# Single changes in a minibinder against a Pediococcus DUF1659 protein

The target is a DUF1659 domain-containing protein from Pediococcus.

Target sequence: MEKNWLKTAVAVTMSGEGHEDGLKRSFANMPEVVTDDQIKGLGNVLEAVSNDKFDFATVTTTEKIVNN

Starting binder sequence: DNGEKFRGRIIPPPDQSLEAFLQMLIDPREPAGFSSRELLEKIVKQLRKKGIEVEVDESGRAIIFSSERAARKFLDLIAIIFPGVTVELELIN

This is the structural model for those sequences.
């Protein structure tokens, strides 16, 4: 059995005036491994360019499992 | 020459325009069609609210920072987070 990474996506939920329930920001084509520090950095960038606060992120990784 | 200033450029991968990248960073509820200058002015406005001394440069495609540390914190995060994006930082006297 061989695992082949295909893609990683990160969805960030921001909250603020006008979207207290959360506004989802989606980022495809992320690196194979996304660390907690990188997610915090993404949140920091998004906070820096908006009036919103970073709430949480969801990381989704897609892998192909090859039977050899 | 007002002391050290730094010009920062965000360079997306070849298949993505600067405008498309900048639009992705701002509030997704904003309408499309803004120029690079308009998008950078929106970003600079938010950075100023955070106490960072910045302005859009004369080309409308770069940001001028008065602090190397602030420029590196913002630009280096972008390059680390977004694959294929590079950043350039140039000292201006």
């Amino acid at each position: 059995m061989e695992k082949n990474w295909l893609k990683t996506a990160v969805a960030v939920t921001m909250s603020g005036e006008g979207h207290e329930d959360g506004l989802k920001r989606s980022f495809a084509n992320m690196p194979e491994v996304v660390t907690d520090d990188q997610i915090k950095g993404l949140g920091n960038v998004l906070e820096a360019v908006s009036n919103d606060k970073f709430d949480f992120a969801t990381v989704t990784t897609t892998e192909k499992i090859v039977n050899n | 020459d007002n002391g050290e200033k730094f010009r920062g450029r965000i360079i997306p991968p070849p298949d993505q325009s600067l405008e498309a990248f900048l639009q992705m960073l701002i509030d997704p509820r904003e309408p499309a069609g803004f120029s690079s200058r308009e998008l950078l002015e929106k970003i600079v406005k938010q950075l100023r609210k955070k106490g960072i001394e910045v302005e859009v440069d004369e080309s409308g495609r770069a940001i001028i920072f008065s602090s190397e540390r602030a420029a590196r914190k913002f630009l280096d995060l972008i390059a680390i987070i977004f694959p294929g994006v590079t950043v350039e930082l140039e000292l201006i006297n």

All structures and shifts in binding described here are computed predictions, unconfirmed by measurement.

## F74V

The first mutant, F74V in binder helix 3, underperforms the starting design in silico, so the start remains the reference, the best design so far. The phenylalanine rests against target V49, whereas the valine mutant cannot be placed reliably on the target. Valine is also hydrophobic, but is probably too short to replace the ring.

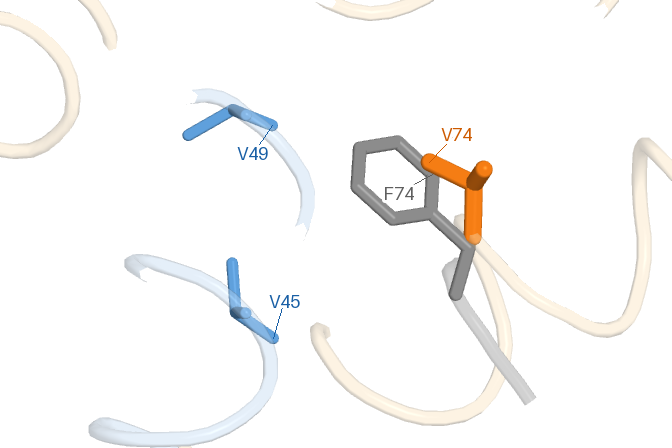
F74V is shown near target V45 and V49, with the old side chain gray, the new one orange and target residues blue. The close-ups each come from a single predicted structure, whose polar contacts are dashed; a bond that most other predictions lack is treated as absent in the text.

## L47Q

Changing L47 in binder helix 2 to glutamine is expected to hurt. Leucine lies against target A48, and without it the modelled binding mode becomes uncertain. An alanine methyl group offers an amide no hydrogen-bonding partner, which may explain the loss.

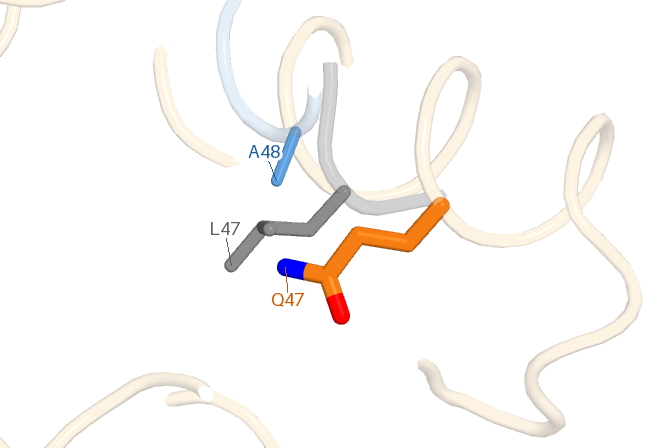
L47Q is shown beside target A48.

## L25Q

With L25Q in binder helix 1, predicted binding is much weaker. L25 makes a backbone hydrogen bond to target R25, while the mutant yields no dependable complex. Glutamine has the same backbone atoms, so the likely cause is the side chain: a nonpolar one may help seat this segment.

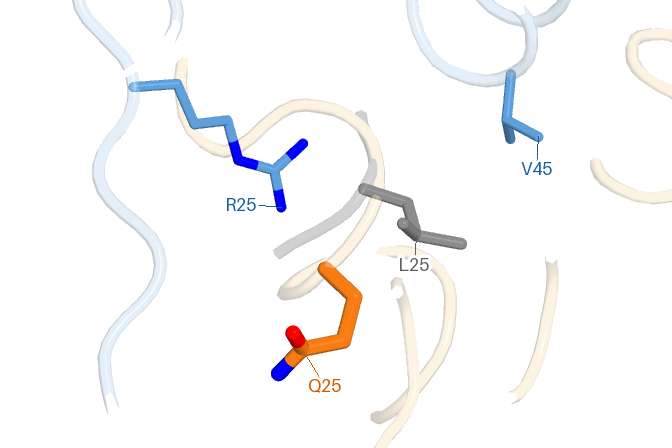
L25Q appears with target R25 and V45.

## F82M

F82M, in the loop after binder helix 3, is inferior by the score. The original ring contacts target F27 and L42, an aromatic and aliphatic pair well suited to phenylalanine. The mutant's placement is unclear, but flexible methionine plausibly fills this space less well than a flat, rigid ring.

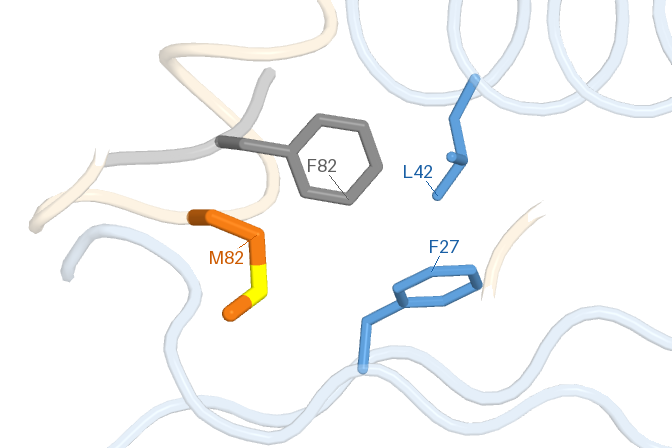
F82M is drawn with target F27 and L42.

## I81L

The I81L mutant, altered in binder helix 3, underperforms in silico. Isoleucine sits against G41 and L42 of the target helix, and leucine gives no trustworthy arrangement. Since the two are isomers, the result suggests a close fit that is sensitive to where the side chain branches.

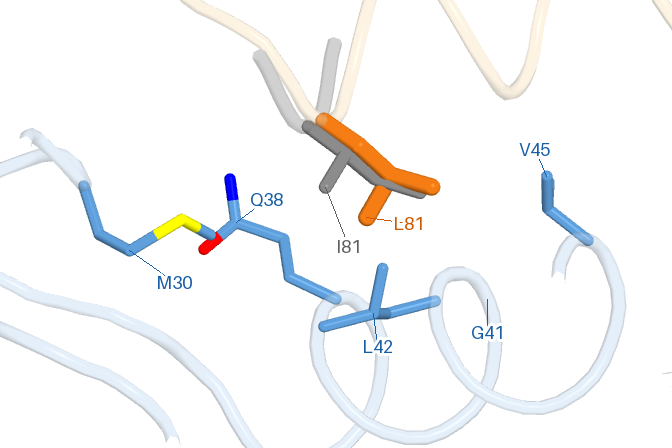
I81L is shown among target M30, Q38, G41, L42 and V45.

## F82V

Predicted binding is weaker when the binder's loop residue F82 becomes valine. The ring that met target F27 and L42 is gone, and no convincing complex emerges. Taken with methionine, this suggests that hydrophobicity alone is insufficient here and that the ring's size or shape matters.

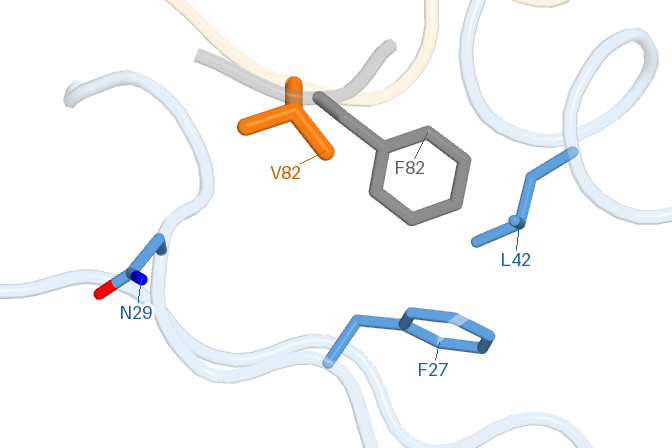
F82V appears with target F27, N29 and L42.

## L77D

L77D in binder helix 3 outperforms the start in silico and becomes the reference. Leucine touches target G41 and V45, while aspartate keeps only G41. Elsewhere, binder L25 gains contact with target V45, binder F74 with target A48, and binder I81 with target M30. The shorter side chain may let its neighbors settle closer; no salt bridge appears that would implicate the charge.

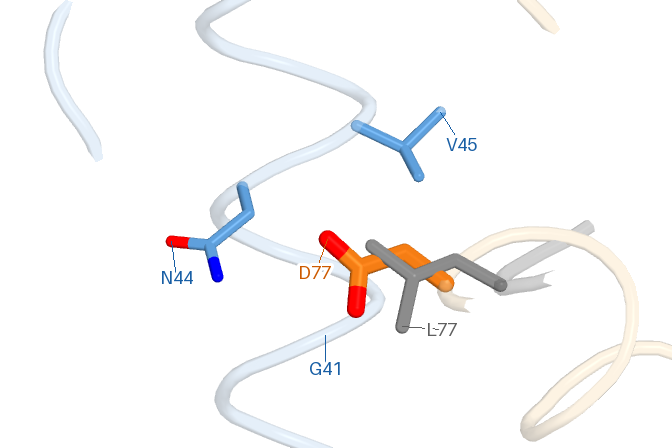
L77D is shown with target G41, N44 and V45.

## L47D

Placing aspartate at position 47 of binder helix 2 is expected to hurt greatly. Leucine's contact with target A48 gives way to an unresolved binding mode. Both polar replacements lose here, and the charged one probably pays more for shedding water against a nonpolar surface.

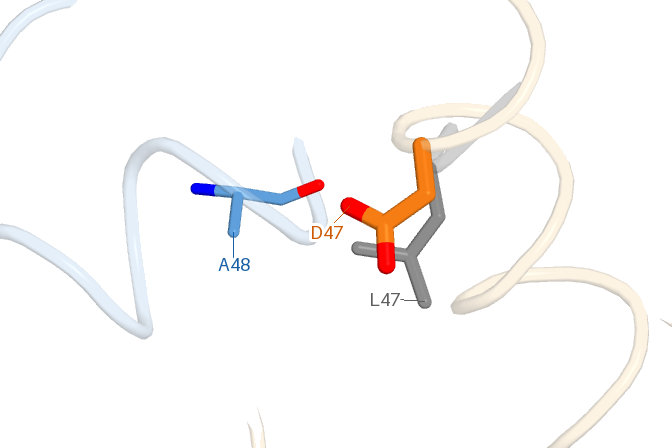
L47D, laid onto the earlier design's pose, is shown beside target A48.

## P28Y

The binder loop change P28Y leaves predicted binding about the same and is not kept. Proline leans on target strand residues L23 and R25, whereas tyrosine finds no lasting partner. Binder R29 also loses its hydrogen bond to target H19. These contacts apparently contribute little.

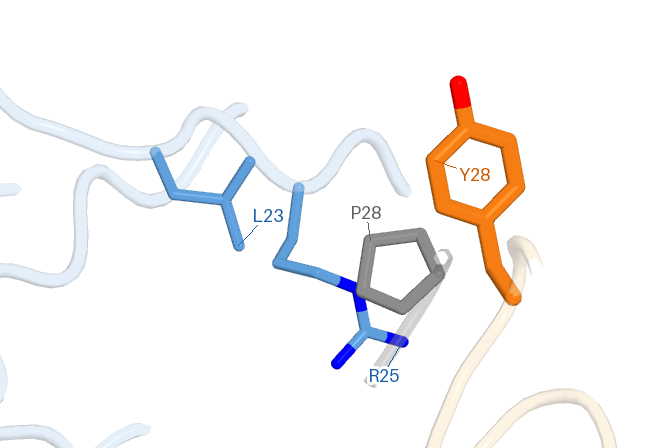
P28Y is drawn with target L23 and R25.

## I81R

By the score, I81R in binder helix 3 is far inferior. In the reference, isoleucine nestles among target M30, Q38 and L42; with arginine, the binder has no well-defined position. A long, charged side chain is probably hard to accommodate in this confined, largely nonpolar site.

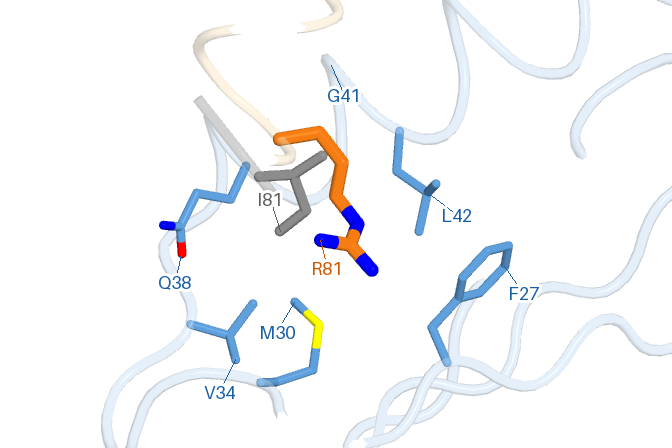
I81R is shown among target F27, M30, V34, Q38, G41 and L42.

## F74Y

F74Y adds a hydroxyl to the ring in binder helix 3 and underperforms by a wide margin in silico. Phenylalanine contacts target A48 and V49, but tyrosine retains only A48. Binder K50 gains contact with target A48, yet binder L25 and F82 lose target V45 and M30, respectively, and binder I80 loses its backbone hydrogen bond to target Q38. The hydroxyl may fit poorly enough to shift the whole interface.

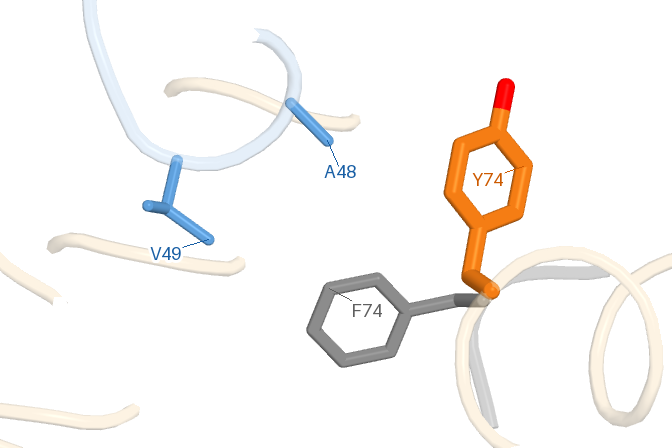
F74Y appears beside target A48 and V49.

## P28Q

Predicted binding is stronger with the binder loop change P28Q, which joins L77D in the reference. Proline's contacts with target L23 and R25 are exchanged for a hydrogen bond to the backbone of target S26, while binder R29 loses its bond to target H19. An amide suits exposed backbone groups, and the new bond may explain why glutamine helps where tyrosine does not.

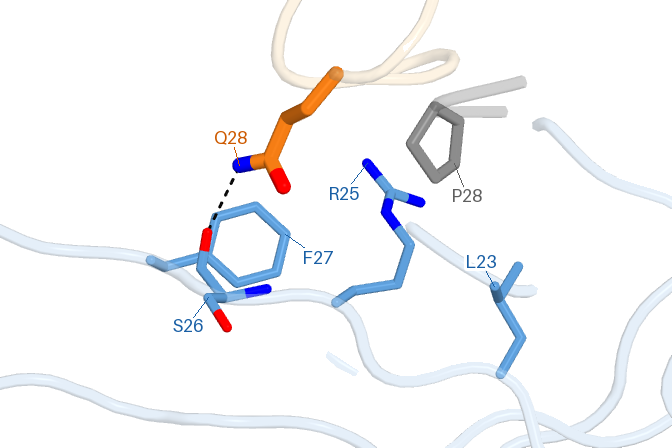
P28Q is shown with target L23, R25, S26 and F27.

## I26T

The I26T mutant in binder helix 1 is inferior by the score. Isoleucine only grazes target R25, and threonine makes no persistent contact. Binder D27 now lies against target R25 and forms a salt bridge with it, but the hydrogen bonds from binder L25 and Q28 to target R25 and S26 disappear. The segment seems to rearrange at a cost that the salt bridge does not repay.

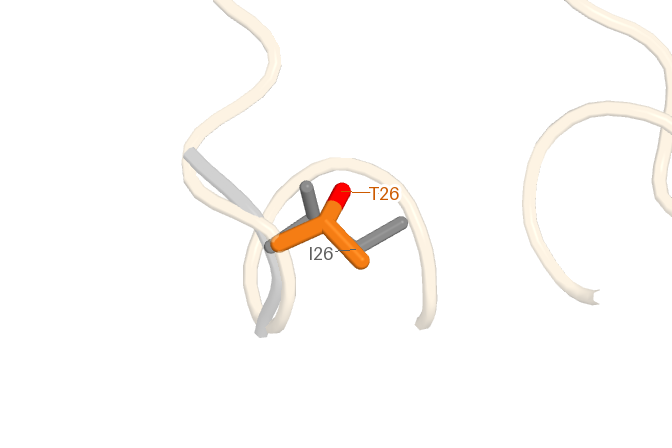
I26T is shown with no target residue close enough to draw.

## L25A

Trimming L25 in binder helix 1 to alanine makes predicted binding much weaker. Leucine here combines its backbone hydrogen bond to target R25 with packing against target V45, and the mutant cannot be positioned with confidence. Together with L25Q, this points to a need for both bulk and nonpolar character.

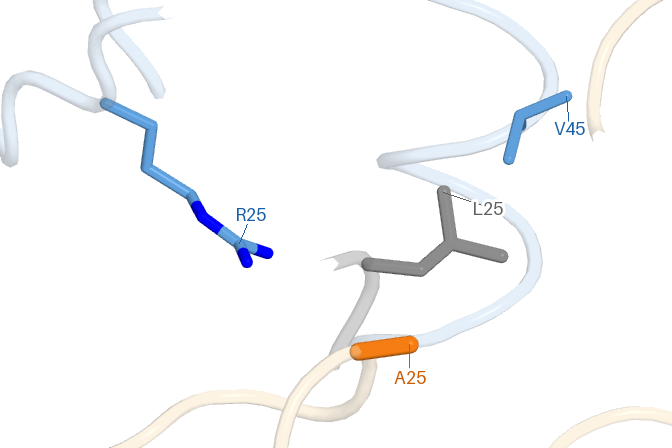
L25A is drawn with target R25 and V45.

## I81A

I81A in binder helix 3 is superior by the score and is carried into the reference. Of isoleucine's packing against target M30, Q38 and L42, alanine keeps L42, and it adds a backbone hydrogen bond to Q38. Binder P83 also reaches target Q38, while binder I80 loses both its bond and its packing there. Binder Q28 loses its bond to target S26. Given the leucine and arginine results, a small side chain may simply fit this tight site better.

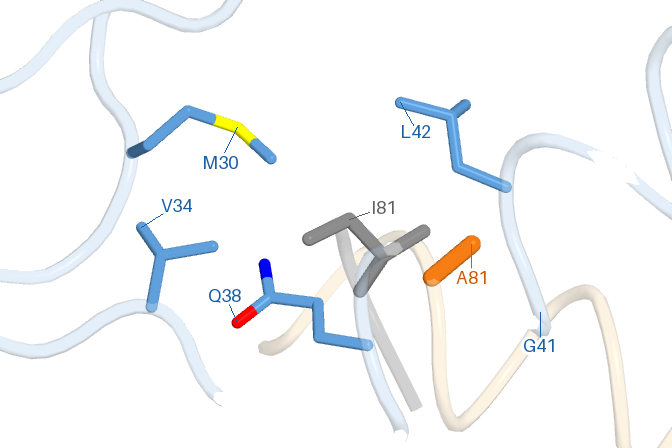
I81A appears among target M30, V34, Q38, G41 and L42.

## D27Y

D27Y, in the loop after binder helix 1, performs on a par with the reference in silico and is set aside. Aspartate only brushes target L23 and R25, whereas tyrosine rests against both. The contacts do not explain why this added packing brings no gain.

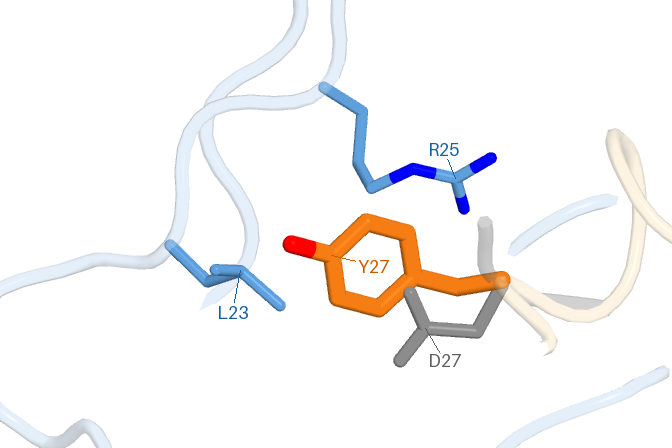
D27Y is shown beside target L23 and R25.

## I80L

The change I80L in binder helix 3 is expected to make little difference, so isoleucine stays. Its packing against target D37 is replaced by glancing contacts with target D37, Q38 and G41. This partly polar patch seems indifferent to which isomer it meets.

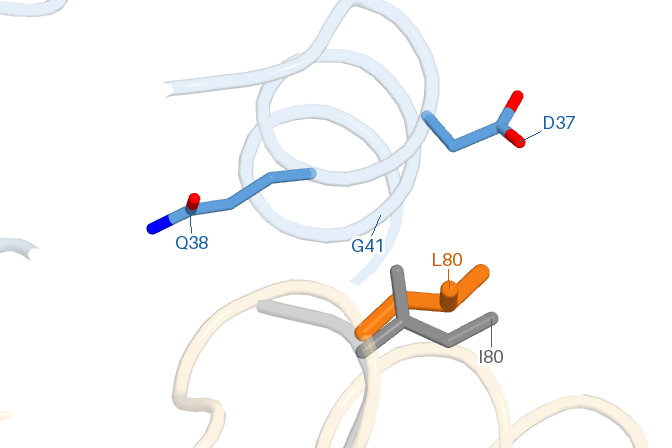
I80L is drawn with target D37, Q38 and G41.

## The design with L77D, P28Q and I81A

The best design overall carries these three changes. Its predicted binding is much stronger than that of the start, and its interface is modelled with confidence.

Final binder sequence: DNGEKFRGRIIPPPDQSLEAFLQMLIDQREPAGFSSRELLEKIVKQLRKKGIEVEVDESGRAIIFSSERAARKFLDDIAIAFPGVTVELELIN

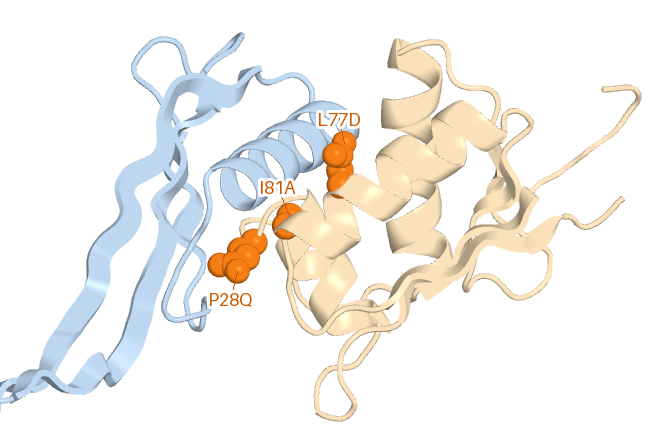
The final complex shows the target in pale blue and the binder in pale orange, with side chains that differ from the start as orange spheres.

## What this target wants from a binder

The predictions favor hydrophobic cover for target V45, A48 and V49, supplied by binder L25, L47 and F74, with the untested I43 and I78 alongside. They also favor phenylalanine at binder position 82, against target F27 and L42. Modelled hydrogen bonds flank this core, linking the backbone of binder M24 and L25 to target R25, and binder K50 to the backbone of target E47 and S50.

Near target G41 and L42, smaller binder side chains are preferred: aspartate at 77 and alanine at 81. Glutamine is favored at binder position 28, although its hydrogen bond does not persist in the final model.

In the binder, the predictions argue against polar residues at 25 and 47, shrinking 25, 74 or 82, threonine at 26, tyrosine at 74, methionine at 82, and leucine or arginine at 81.